Client: The target is a bacterial mRNA interferase: MKEQFEIWLVNLNPSRGTEPGKIRPSVVIQTNLLNQLDHPSTLICPITSQLSDEENILRVKVEGKGTGLEQESEILVDQIRALDNRRFIEKLGKINKEKALELQRKLKAVLDF

The starting antibody Fv, numbered sequentially along each chain, is: VH: QVQLVQSGAEVKKPGASVKVSCKASGYNIKFFAMNWMRQAPGQGLEWMGWIDLYFDKITYADKFQGRVTFTLDTSISTAYMELSRLRSDDTAVYYCARDGYDDLGNALLYWGQGTLVTVSS VL: DVVMTQSPLSLPVTLGQPASISCRSSQSLLNSDGKNLLHWYLQKPGQSPQLLIYLASNRASGVPDRFSGSGSGTDFTLKISRVEAEDVGVYYCMQSLGGLYTFGQGTKLEIK

Consultant: Every structure and binding call here comes from prediction, not measurement.

Client: Relative to the starting design, our first reference, would light N58P be expected to raise or lower binding?

Consultant: Neither; predicted binding stays about the same. This CDR-L2 position only grazes target Q50 as either asparagine or proline, so little seems to depend on it. The reference stays.

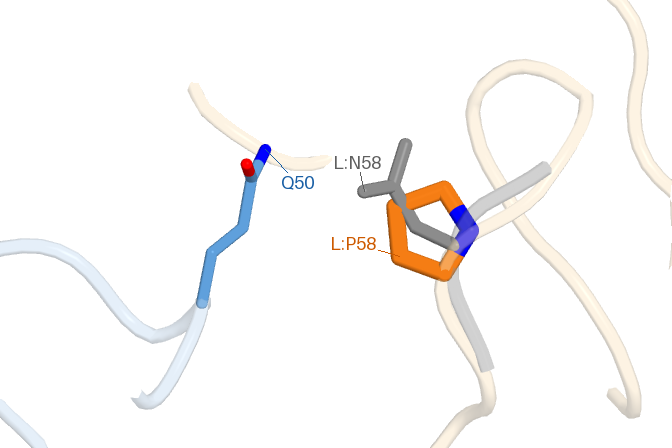
Light N58P beside target Q50, with the old side chain gray, the new one orange and the target blue. The close-ups each come from a single predicted structure, whose polar contacts are dashed; only those that persist from model to model count as bonds in the text.

Client: What's the verdict on heavy L104M?

Consultant: Neutral, with predicted binding unchanged. The CDR-H3 leucine just brushes target S49, and methionine finds no steady partner. Heavy A33 and N106 pick up contact with target P20, to no evident benefit, so the swap is set aside.

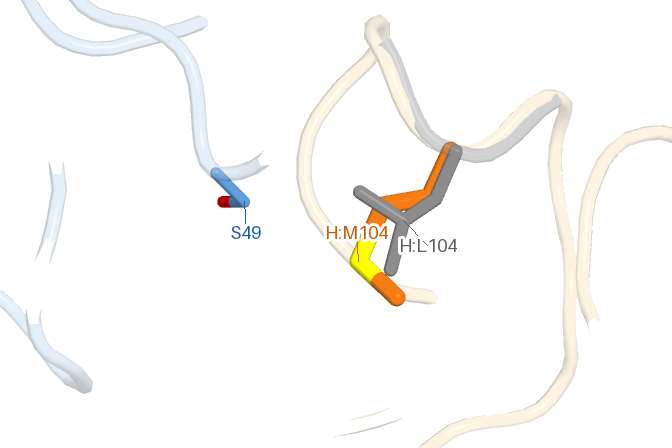
Heavy L104M near target S49.

Client: Is the predicted effect of heavy W50E on affinity positive, negative, or null?

Consultant: Negative. The CDR-H2 tryptophan rests against target P20, whereas the glutamate variant cannot be placed reliably on the target. A broad aromatic face plausibly suits a proline ring better than a charged group does. Tryptophan stays.

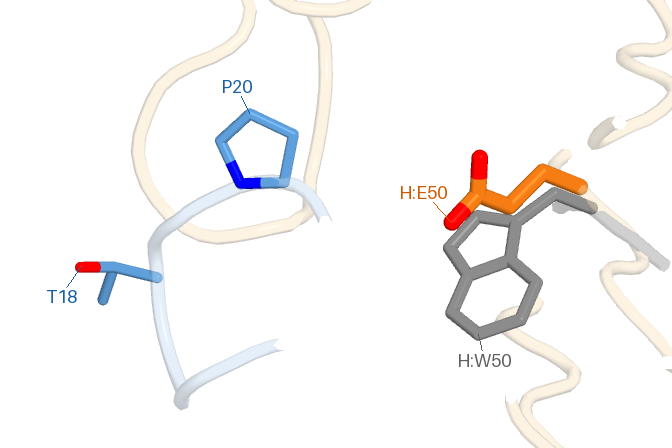
Heavy W50E with target T18 and P20.

Client: Does modelled binding get worse or better with heavy F31M plus light S61M?

Consultant: Much worse, most likely. Heavy F31, in CDR-H1, lies against target L9, I89 and E90, while light S61, in CDR-L2, skims target Q71. The variant's pose is too uncertain to read new contacts from, and neither swap can be blamed alone. Both are dropped.

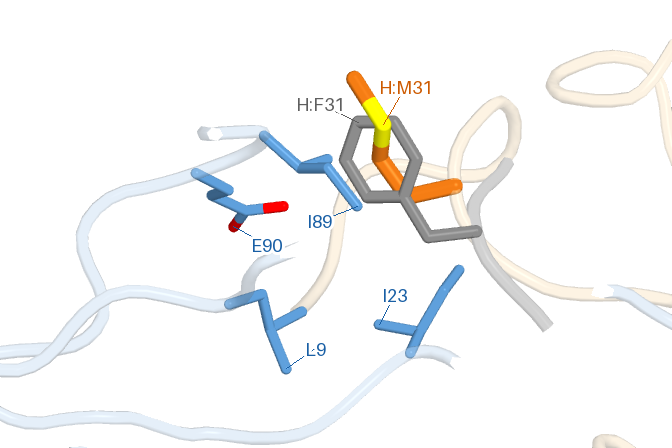
Heavy F31M with target L9, I23, I89 and E90.

Client: How does heavy F31L with light Y54F stack up against the reference?

Consultant: Ahead of it on predicted binding, making this the new reference. Heavy L31 keeps target I89 and E90 but lets go of L9. Light 54, a framework position, sheds its hydroxyl and shifts from target Q50 to S49. Elsewhere, heavy L104, N106 and L109 settle against target Q71, P20 and E70, respectively. That packing may outweigh losing heavy D102's salt bridge to target R24 and heavy Y110's hydrogen bond to target E70, but the credit belongs to the pair.

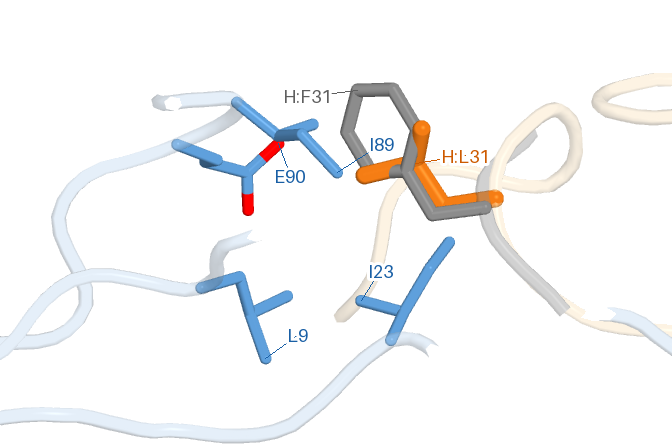
Heavy F31L with target L9, I23, I89 and E90.

Client: Would heavy L104R be expected to raise or lower binding?

Consultant: Lower it, most likely. Leucine's packing against target Q71 gives way to an arginine hydrogen bond with target S49. Heavy D102 also turns to S49, losing its contact with target K22 and its backbone pairing with target I23. The long, charged side chain seems to unsettle CDR-H3, and the reference stands.

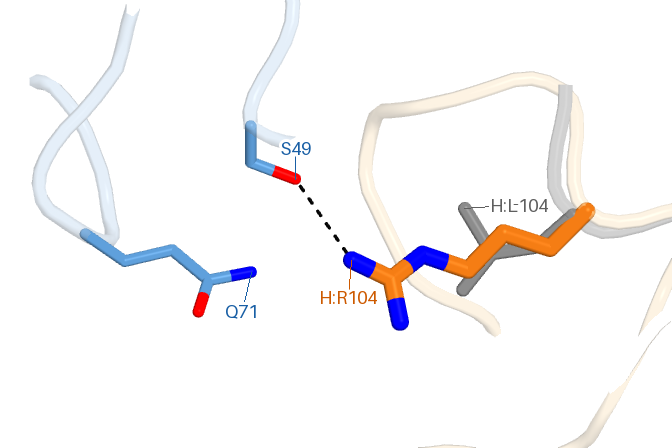
Heavy L104R with target S49 and Q71, the old binder overlaid on the new pose.

Client: What's the verdict on light G99R?

Consultant: Neutral; expected binding is about the same. The CDR-L3 glycine hardly reaches target T18 and E19, while arginine leans on target P20. Heavy D102 regains its salt bridge, but heavy W50 loses target T18, E19 and P20. It looks like an even trade, so glycine stays.

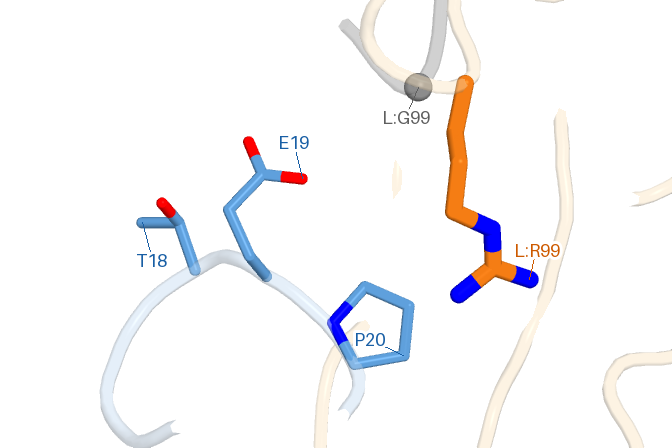
Light G99R with target T18, E19 and P20.

Client: Is the computed effect of heavy D102P on affinity positive, negative, or null?

Consultant: Negative. This CDR-H3 aspartate sits against target K22 and I23, with a backbone-to-backbone hydrogen bond to I23. Proline keeps the packing and adds target R24, but that bond disappears. Proline has no backbone NH and restricts the loop's shape, which may account for part of the cost. Aspartate stays.

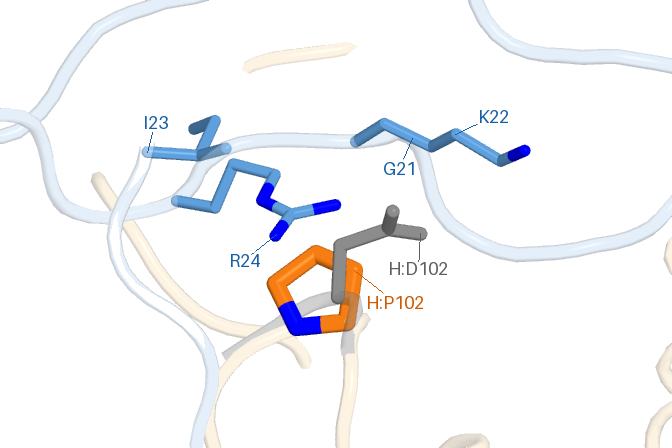
Heavy D102P with target G21, K22, I23 and R24.

Client: Does predicted binding get worse or better with light Y101W?

Consultant: Most likely neither. In CDR-L3, tryptophan makes fuller contact with target P20 than tyrosine's glancing touch, but the backbone of light G98 loses its hydrogen bond to target T18. These may cancel, and the swap is not kept.

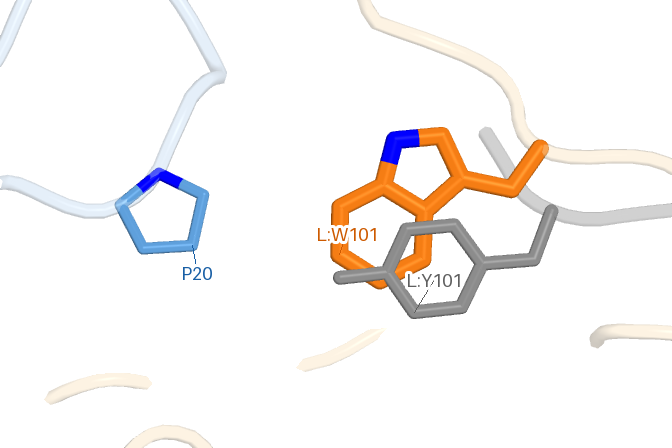
Light Y101W beside target P20.

Client: How does heavy L104M stack up against the current reference?

Consultant: Ahead of it in predicted binding, so it is carried forward. Leucine contacts target Q71, whereas the longer, flexible methionine spans both S49 and Q71. Heavy D103 gains packing against target T48, and heavy L109 moves from target E70 to Q71. Since this swap is neutral in the starting design, heavy F31L and light Y54F together may position the loop where extra reach pays.

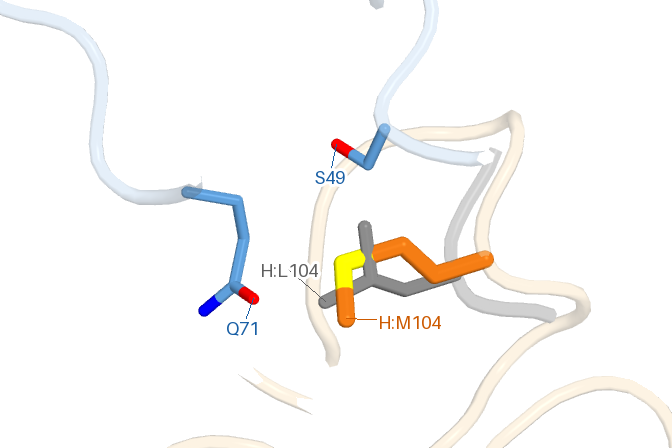
Heavy L104M with target S49 and Q71.

Client: Does heavy D99L strengthen or weaken the modelled complex?

Consultant: Strengthens it greatly in the prediction, and this becomes the reference. The CDR-H3 aspartate scarcely meets target P20, while leucine nestles against it. A nonpolar side chain probably suits that ring better than a carboxylate, which is costly to shield from water. Heavy F32 also gains target I23, heavy Y101 regains target R24, and heavy K57 hydrogen-bonds to the backbone of target E19.

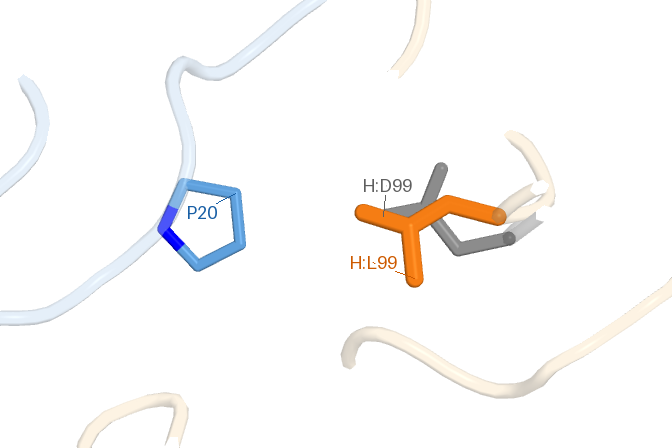
Heavy D99L beside target P20.

Client: Would heavy D102R be expected to raise or lower binding?

Consultant: Lower it sharply, most likely. Arginine keeps the backbone pairing with target I23 and forms a salt bridge with target E19. However, it gives up aspartate's side-chain hydrogen bond to the I23 backbone and its packing against target R24. A bulky cation may fit poorly beside the target's K22 and R24, even with a new salt bridge. The reference holds.

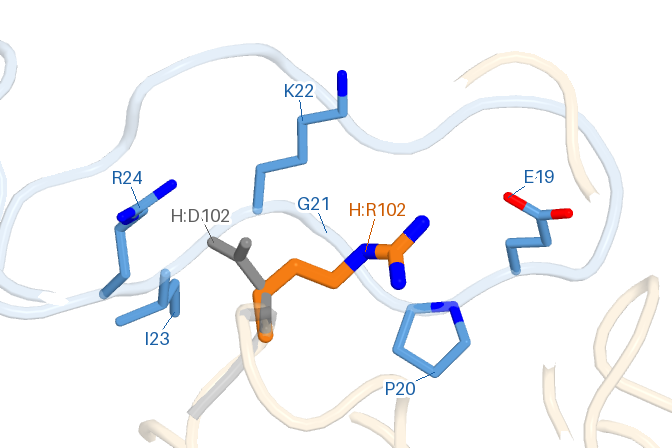
Heavy D102R with the target stretch from E19 to R24.

Client: What's the verdict on heavy F32L?

Consultant: Neutral, with no clear change in predicted binding. The smaller CDR-H1 side chain keeps target I23 but loses L9. Heavy N28 gains a hydrogen bond to target E90, while heavy Y101 and D103 lose theirs to target E70 and T48. The contacts don't make clear why this comes out level. Phenylalanine stays.

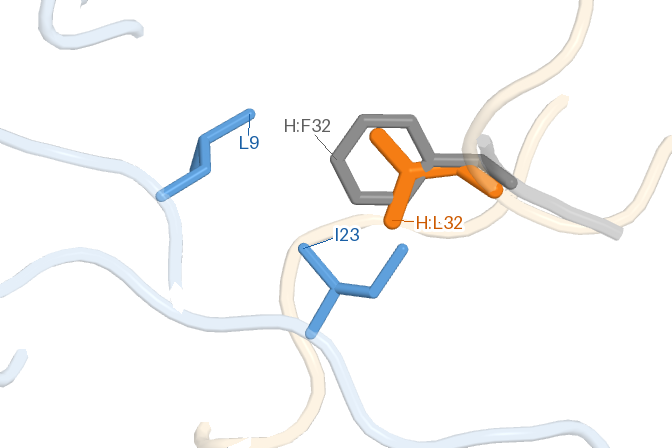
Heavy F32L with target L9 and I23.

Client: Is the expected effect of heavy Y101S on affinity positive, negative, or null?

Consultant: Negative. This CDR-H3 tyrosine lies among target L9, R24, P25 and E70 and hydrogen-bonds to the E70 backbone. Serine only grazes target I23, R24 and P25, and appears too short to fill the space. Tyrosine is retained.

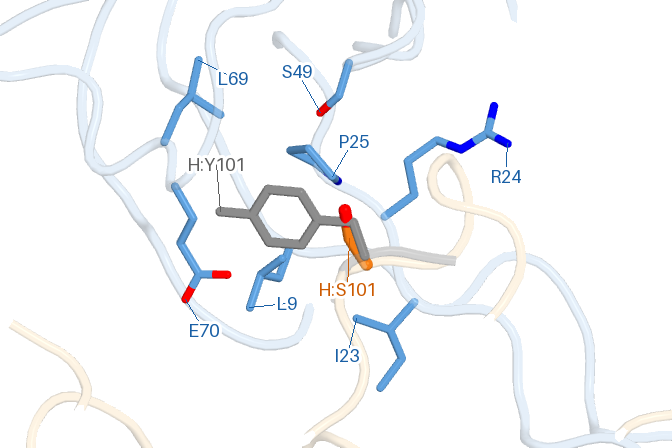
Heavy Y101S with target residues including L9, R24, P25 and E70.

Client: Does predicted binding get worse or better with heavy D102Y plus light G99Y?

Consultant: Worse, most likely, so neither is kept. Heavy Y102 preserves the backbone pairing with target I23 but loses the side-chain hydrogen bond and the contact with target R24. Light Y99 rests on target E19, which glycine only brushes, while heavy D52 and K57 lose hydrogen bonds to that target loop. Removing the aspartate is a plausible cause, given the other swaps there, but this variant doesn't isolate it.

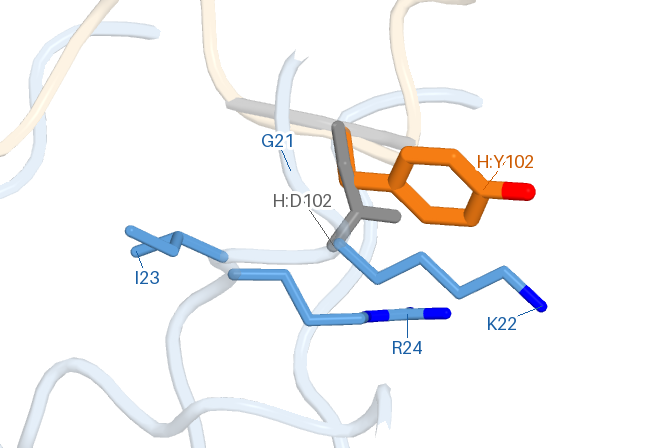
Heavy D102Y with target G21, K22, I23 and R24.

Client: Which design comes out best overall?

Consultant: The one carrying heavy F31L, D99L and L104M with light Y54F. It has a confidently modelled interface and is predicted to bind far better than the start: VH: QVQLVQSGAEVKKPGASVKVSCKASGYNIKLFAMNWMRQAPGQGLEWMGWIDLYFDKITYADKFQGRVTFTLDTSISTAYMELSRLRSDDTAVYYCARLGYDDMGNALLYWGQGTLVTVSS VL: DVVMTQSPLSLPVTLGQPASISCRSSQSLLNSDGKNLLHWYLQKPGQSPQLLIFLASNRASGVPDRFSGSGSGTDFTLKISRVEAEDVGVYYCMQSLGGLYTFGQGTKLEIK

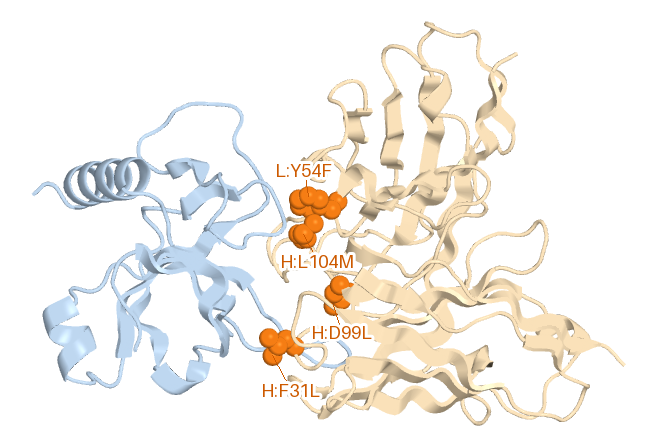
The final complex, with the target pale blue, the binder pale orange and the side chains that differ from the start as orange spheres.

Client: So what does this target want from a binder?

Consultant: The predictions favor nonpolar cover for target P20, from leucine at heavy 99 and tryptophan at heavy 50. CDR-H3 carries much of the rest: a large aromatic at heavy 101, a compact aspartate at heavy 102 bonding to the backbone of target I23, and a flexible methionine at heavy 104 spanning target S49 and Q71. That methionine helps once leucine at heavy 31 and phenylalanine at light 54, favored as a pair, are in place.

They argue against acidic side chains beside target P20, arginine at heavy 102 or 104, proline at heavy 102, and shrinking heavy 101 to serine. Extra bulk in CDR-L3 brings no predicted gain by itself, apparently because its new contacts come at the expense of existing ones.